# Designing a minibinder against a Penicillium transcriptional coactivator/pterin dehydratase

The most distinctive residue of this site is a leucine at the end of a target helix, surrounded by binder side chains. The target is a transcriptional coactivator/pterin dehydratase from Penicillium, possibly just one domain of it, and the binder has 76 residues. All structures and binding effects here come from computation, with nothing measured.

Target sequence: MASNTPLFAEGENAEQLTSDTEELRQQGWALDDKRTGVSKTFHFKSYFKAVSFLVTIASESSVKKHHPTMTVDIGTVYVHWTTHRPLGLTLKDISMARFCDDGAELMGAVECGQGLNCDRSGTEKSSKA

Starting binder: GISIPEEIAMYSEEKLRTLVTVMAAMLGLTDEEFVKMAKAMSEREIEEMKREMREAGFSEREVRLFEVGVRWLKSQ

Predicted structure:
């Protein structure tokens, strides 16, 4: 069993969610240390867009009644999805991560090297799995 | 470029709903407020809002997305 295998919540379709999680990894989502959540940092050319993205996520979170942890910095938004009851990674986490990717694209998110909160090296060494 | 109706047809309904949420957030409105405004806007009001958005520093892409969202909502 691979050490990077997600820990899915009880009742989830693990075979399907394994495939879904691999797709998220391809889109830049990282499995957290507990393997129960996924996180990604989004980059923007302005603080206004970063805050607007945070509001976009908050709006959908309220509708879907599933809430992330988010940290906004100048030009970036860190987003973490996990489920506490039942504990583990769920379809809701994955669905919201996909919403984040679509919302970021529409908001004009950029690659790390093109955003406000990134140096020319474009490193994201602080990203966690 | 492509026309507004063509761009609407390129997006899935789900992505158009996401666009509405993105645009509402950028304009400081709730989704409900944006939807109500969009459905009530006349052609003149749409063009005036586009001009105001440009004056406020929105890019042409953002102004375009605003109109895509508004015209999609009016077609519902």
């Amino acid at each position: 069993m691979a050490s990077n295998t997600p820990l899915f919540a009880e009742g989830e379709n693990a075979e399907q969610l394994t495939s879904d999680t691999e797709e998220l990894r391809q889109q830049g989502w990282a499995l957290d240390d507990k393997r129960t959540g996924v996180s990604k940092t989004f980059h923007f050319k302005s603080y206004f867009k970063a805050v607007s993205f945070l509001v976009t996520i908050a709006s959908e979170s309220s509708v879907k009644k599933h809430h992330p942890t988010m940290t906004v910095d100048i030009g970036t938004v860190y987003v973490h999805w996990t489920t506490h009851r039942p504990l583990g990674l769920t379809l809701k986490d994955i669905s919201m991560a996909r919403f984040c990717d679509d919302g970021a694209e529409l908001m004009g998110a950029v690659e790390c090297g093109q955003g406000l909160n990134c140096d020319r090296s474009g490193t994201e060494k602080s990203s966690k799995a | 470029g492509i026309s507004i109706p063509e761009e609407i047809a390129m997006y899935s309904e789900e992505k158009l709903r996401t666009l509405v949420t993105v645009m509402a957030a950028m304009l400081g409105l709730t989704d409900e407020e944006f939807v109500k405004m969009a459905k009530a806007m006349s052609e003149r009001e749409i063009e005036e809002m586009k001009r105001e958005m440009r004056e406020a520093g929105f890019s042409e892409r953002e102004v375009r997305l605003f109109e895509v969202g508004v015209r999609w909502l009016k077609s519902q």

That leucine is the target's Leu106. The binder's helix 2 lies across it and reaches to the target's Thr56 and Phe48, while binder helix 5 and the loop before it flank the site. Each trial makes one mutation in the current lead, the best design so far, and is judged against it.

## Helix 2 against the target's Thr56 and Glu60

In trial 1, p.Thr21Ile is expected to strengthen the complex. Binder Thr21 rests against target Thr56, and isoleucine keeps that contact while also reaching Phe99. Elsewhere, binder Arg17 gains a salt bridge to target Glu60, although close to the positive Lys64, and binder Asp31 gains a hydrogen bond to target Ser59. The larger nonpolar side chain probably fills this space better and settles its neighbours. This variant becomes the current lead.

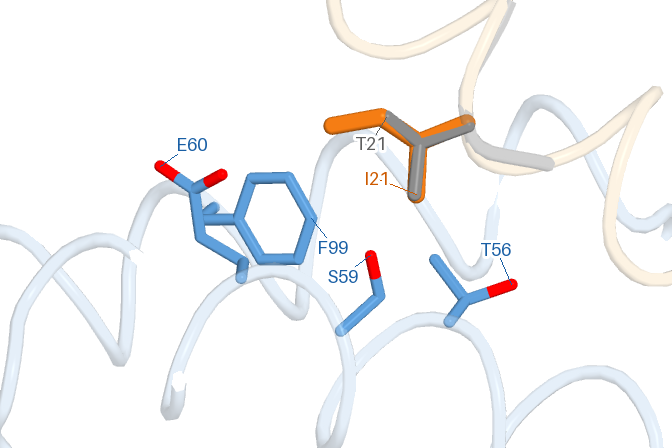
The p.Thr21Ile site with target Thr56, Ser59, Glu60 and Phe99, showing the old side chain in gray, the new one in orange and target residues in blue. Dashes in these pictures mark polar contacts in a single prediction; the text follows the consensus of the predictions, so the two can differ.

Trial 2 applies p.Ala25Met, which yields a much looser binder in the prediction. Both side chains touch target Val55, so the extra length finds no new partner. Binder Ile21 loses Thr56, the Arg17 salt bridge disappears, and binder Asp31 comes near the like-charged Glu60. Binder Lys15 and Leu65 pick up contacts with target Asp102 and Leu106, respectively, suggesting that methionine is too bulky and shifts the helix. Ala25 stays.

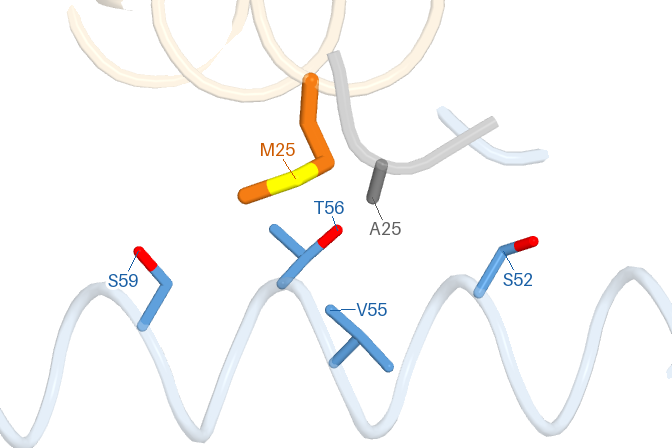
The p.Ala25Met site with target Ser52, Val55, Thr56 and Ser59.

After p.Arg17Met in trial 3, predicted binding deteriorates sharply. Arginine pairs with target Glu60, and an uncharged methionine cannot. The variant has no reliable placement on the target, so its contacts cannot be read. The salt bridge may well be worth more than any repulsion from target Lys64 costs, and Arg17 is retained.

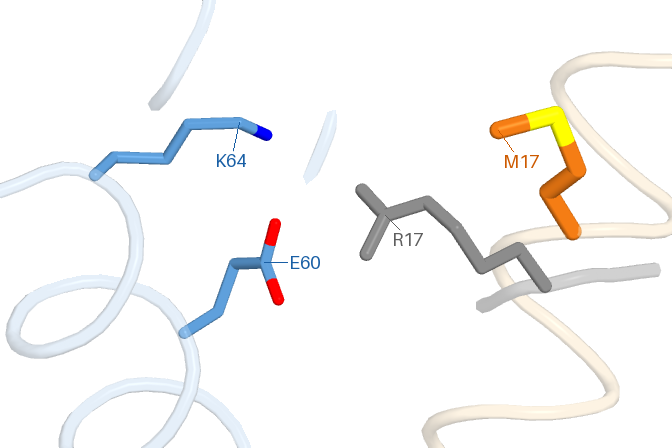
The p.Arg17Met site with target Glu60 and Lys64.

## Around the target's Met107 and Lys49

Trial 4 tests p.Met26Asp, whose computed affinity is far lower than the current lead's. Binder Met26 lies against target Phe48 and Met107. Aspartate still touches Met107 and forms a salt bridge with Lys49, but lets go of Phe48. The ion pair apparently cannot repay the lost aromatic contact and the cost of stripping water from a carboxylate. The mutation is dropped.

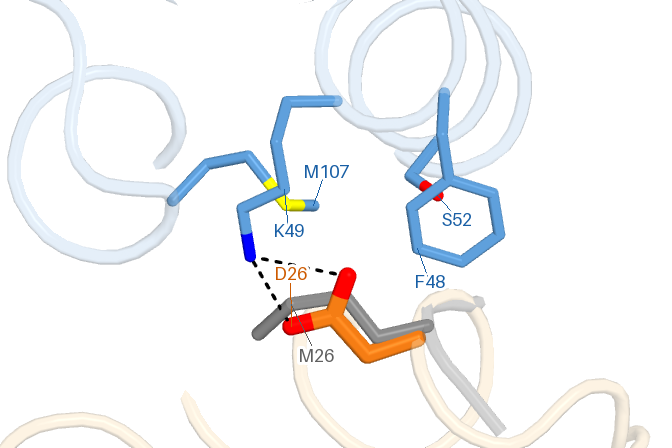
The p.Met26Asp site with target Phe48, Lys49, Ser52 and Met107.

Trial 5 evaluates p.Val22Ala, which badly hurts modelled binding. Binder Val22 nestles against target Gly103, Leu106 and Met107, and with alanine the model cannot settle on a bound arrangement. Glycine has no side chain, so it leaves room that a partner can fill. Removing valine's methyl groups probably opens a cavity there, and Val22 remains.

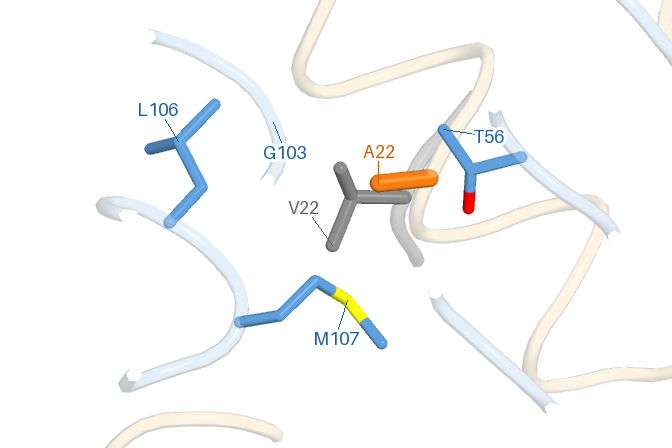
The p.Val22Ala site with target Thr56, Gly103, Leu106 and Met107.

In trial 6, p.Glu62Trp is expected to weaken the complex greatly. Glu62, on binder helix 5, forms a salt bridge with target Lys49. The tryptophan variant gives no trustworthy complex to inspect. Lost charge pairing, crowding by the large ring, or both could be responsible. The current lead is unchanged.

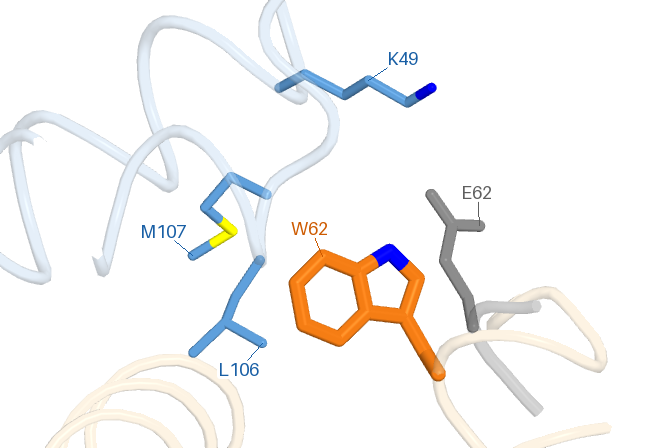
The p.Glu62Trp site with target Lys49, Leu106 and Met107.

## The helix end at the target's Glu105 and Leu106

Applied in trial 7, p.Arg61Asn gives a looser predicted binder. Binder Arg61 hydrogen-bonds to the backbone of target Glu105 and Leu106, whereas asparagine holds no consistent contact. The C-terminal end of a helix exposes carbonyl oxygens that suit a long, positive hydrogen-bond donor. Asparagine is neutral and probably too short, so Arg61 is kept.

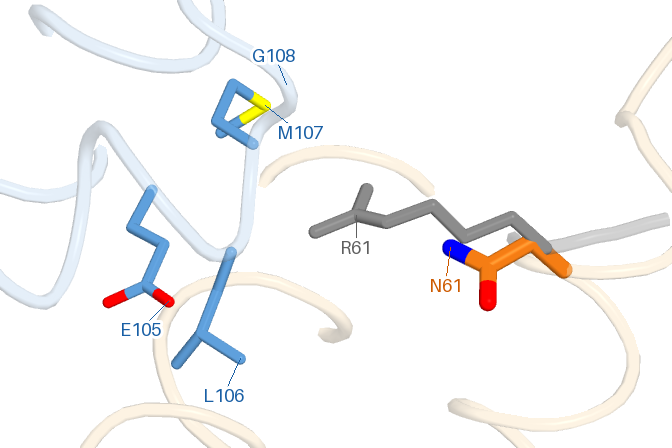
The p.Arg61Asn site with target Glu105, Leu106, Met107 and Gly108.

With p.Lys15His in trial 8, computed binding falls steeply. Binder Lys15 bridges to target Glu105 and leans on Leu106. Histidine keeps Leu106 but trades the salt bridge for packing and a hydrogen bond with Asp102, to which binder Thr18 now also bonds. A shorter, mostly neutral side chain seems a poor match for this acidic stretch, despite the new bonds. Lys15 stays.

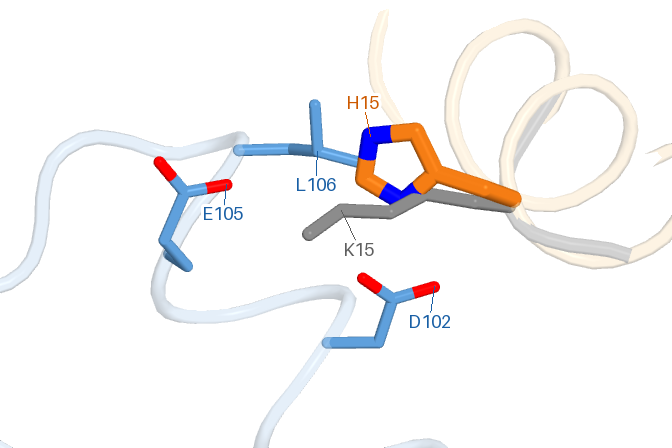
The p.Lys15His site with target Asp102, Glu105 and Leu106.

## Helix 2 from the target's Phe99 to Phe48

The trial 9 variant, p.Ile21Ser, has lower predicted affinity than the current lead. Where isoleucine spans target Thr56 and Phe99, serine only grazes Thr56. Binder Arg17 and Asp31 also lose the links to Glu60 and Ser59 that arrived in trial 1. Isoleucine outperforms both small polar residues, which suggests that nonpolar bulk here supports the surrounding polar contacts. Ile21 is retained.

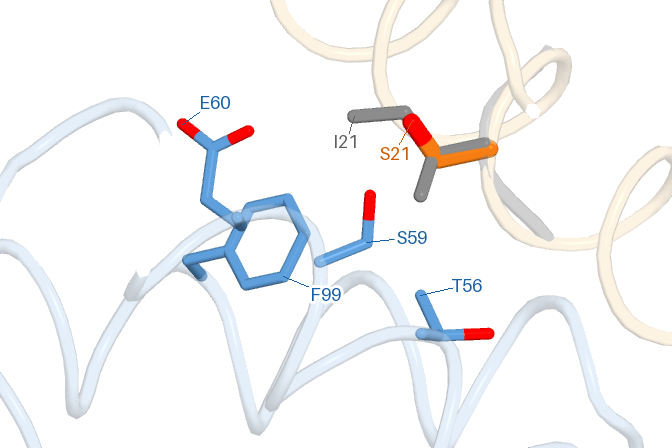
The p.Ile21Ser site with target Thr56, Ser59, Glu60 and Phe99.

Trial 10 examines p.Thr18Val, which helps binding in the model. Threonine and valine both sit against target Phe99, Asp102 and Leu106, so the contacts alone do not explain the gain. The two have nearly the same shape, and replacing a hydroxyl with a methyl plausibly makes the side chain easier to bury between Phe99 and Leu106. Val18 joins Ile21 in the current lead.

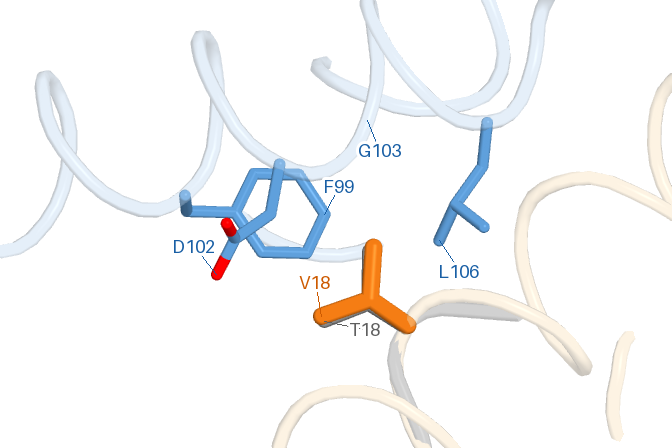
The p.Thr18Val site with target Phe99, Asp102, Gly103 and Leu106.

In trial 11, p.Met26Leu is expected to leave the complex about as strong as before. Leucine preserves methionine's contacts with target Phe48 and Met107 and adds one with Lys49. Read alongside the aspartate result, this suggests that the position needs a sizeable hydrophobic side chain but is flexible about its shape. With no clear gain, Met26 stays.

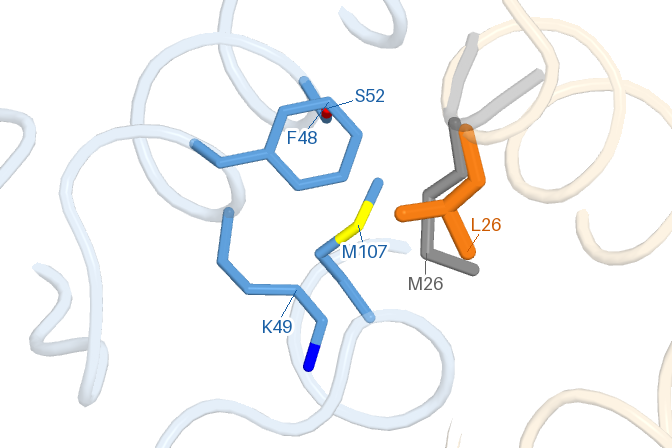
The p.Met26Leu site with target Phe48, Lys49, Ser52 and Met107.

## Helix 5 and the preceding loop

Trial 12 introduces p.Leu65Val, yielding a far looser modelled binder. Binder Leu65 touches target Leu106 in this comparison, though not in every model. Valine makes no lasting contact, and binder Phe58 also loses target Phe48. Being shorter and less suited to a helix, valine may disturb the binder's own packing as well as the interface. The mutation is set aside.

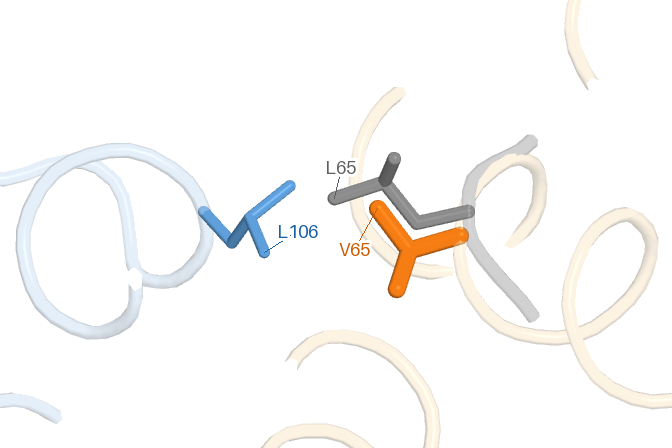
The p.Leu65Val site with target Leu106.

Predicted binding declines after p.Phe58Asp in trial 13. Phe58, in the binder's loop, packs against target Phe48, while aspartate finds no stable partner. Binder Met26 loses Phe48 too. These residues seem to form a small hydrophobic cluster that comes apart when a charge replaces the ring. Phe58 remains.

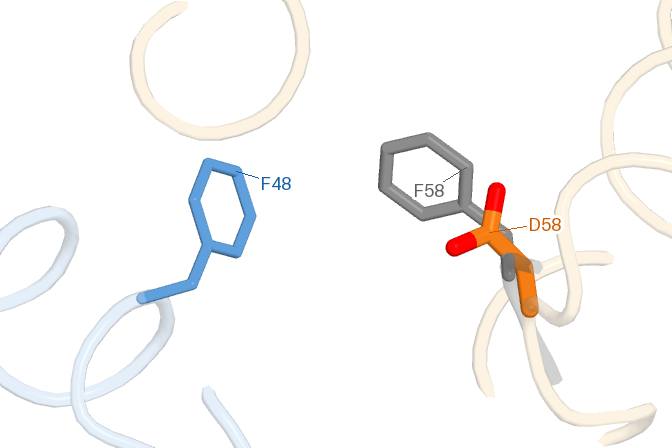
The p.Phe58Asp site with target Phe48.

For p.Glu62Asp in trial 14, computed affinity is higher than the current lead's. Aspartate keeps glutamate's salt bridge with target Lys49, and binder Met26 now packs against that lysine as well. The shorter acid may hold Lys49 closer to the binder and give up less freedom on binding. Unlike tryptophan, it preserves the charge without adding bulk. Asp62 is carried forward.

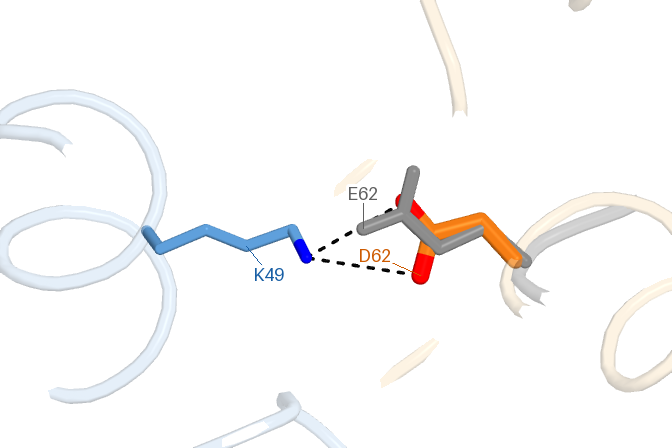
The p.Glu62Asp site with target Lys49.

## Between the target's Phe99 and Leu106

Trial 15 evaluates p.Val18Asn, which hurts predicted binding. Asparagine keeps valine's contact with target Phe99, turns the Asp102 contact into a hydrogen bond, and loses Leu106. Binder Ala25 gains target Thr56, but Arg17 parts from Glu60. As with threonine, a polar group appears to fit here less well than a hydrocarbon, even when it finds a partner. Val18 is kept.

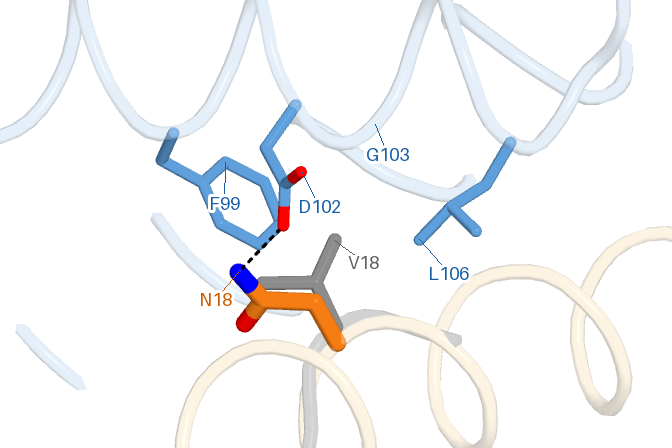
The p.Val18Asn site with target Phe99, Asp102, Gly103 and Leu106.

In trial 16, p.Val18Ile is expected to leave binding essentially unchanged. Isoleucine meets target Phe99, Asp102 and Leu106 just as valine does. Its extra carbon seems to be tolerated without adding anything useful, so Val18 stays.

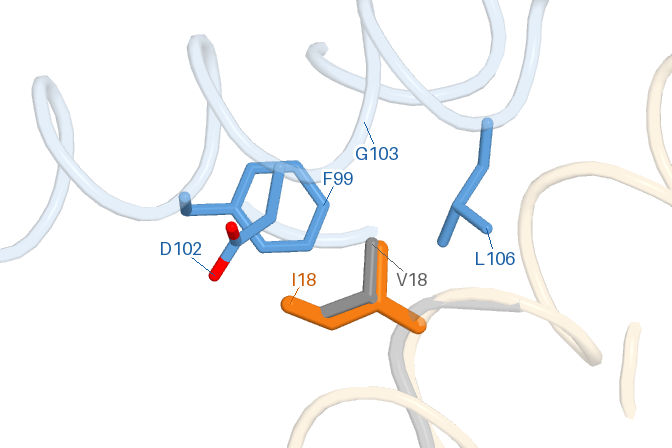
The p.Val18Ile site with target Phe99, Asp102, Gly103 and Leu106.

## The whole interface

The best design overall comes from trial 14 and combines p.Thr18Val, p.Thr21Ile and p.Glu62Asp. It is predicted to bind far better than the starting design, and its interface is modelled with confidence.

Final binder: GISIPEEIAMYSEEKLRVLVIVMAAMLGLTDEEFVKMAKAMSEREIEEMKREMREAGFSERDVRLFEVGVRWLKSQ

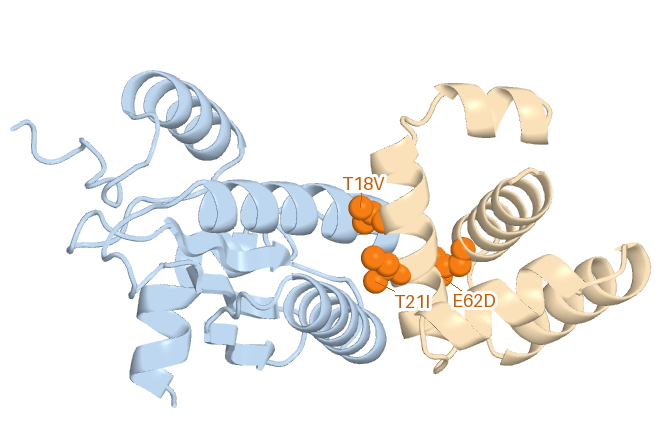
The whole final complex, with the target in pale blue, the binder in pale orange and the side chains that differ from the start as orange spheres.

The predictions favor a closely fitted nonpolar face on binder helix 2. That means valine or isoleucine at 18 between target Phe99 and Leu106, isoleucine at 21 against Thr56 and Phe99, valine at 22 over Gly103, a small alanine at 25 beside Val55, and methionine or leucine at 26 against Phe48 and Met107. Binder Phe58 and Leu65 support this face. Binder Tyr11 and Leu19 also touch Leu106, but are untested.

Around that core, the predictions favor complementary charges: binder Lys15 for target Glu105, Arg17 for Glu60, Arg61 for the backbone at the helix end, and an acid at 62, preferably aspartate, for Lys49. They argue against removing those charges, adding bulk at binder position 25, shortening 22 or 65, or placing polar side chains at 18, 21, 26 or 58, even where a new hydrogen bond or salt bridge is on offer.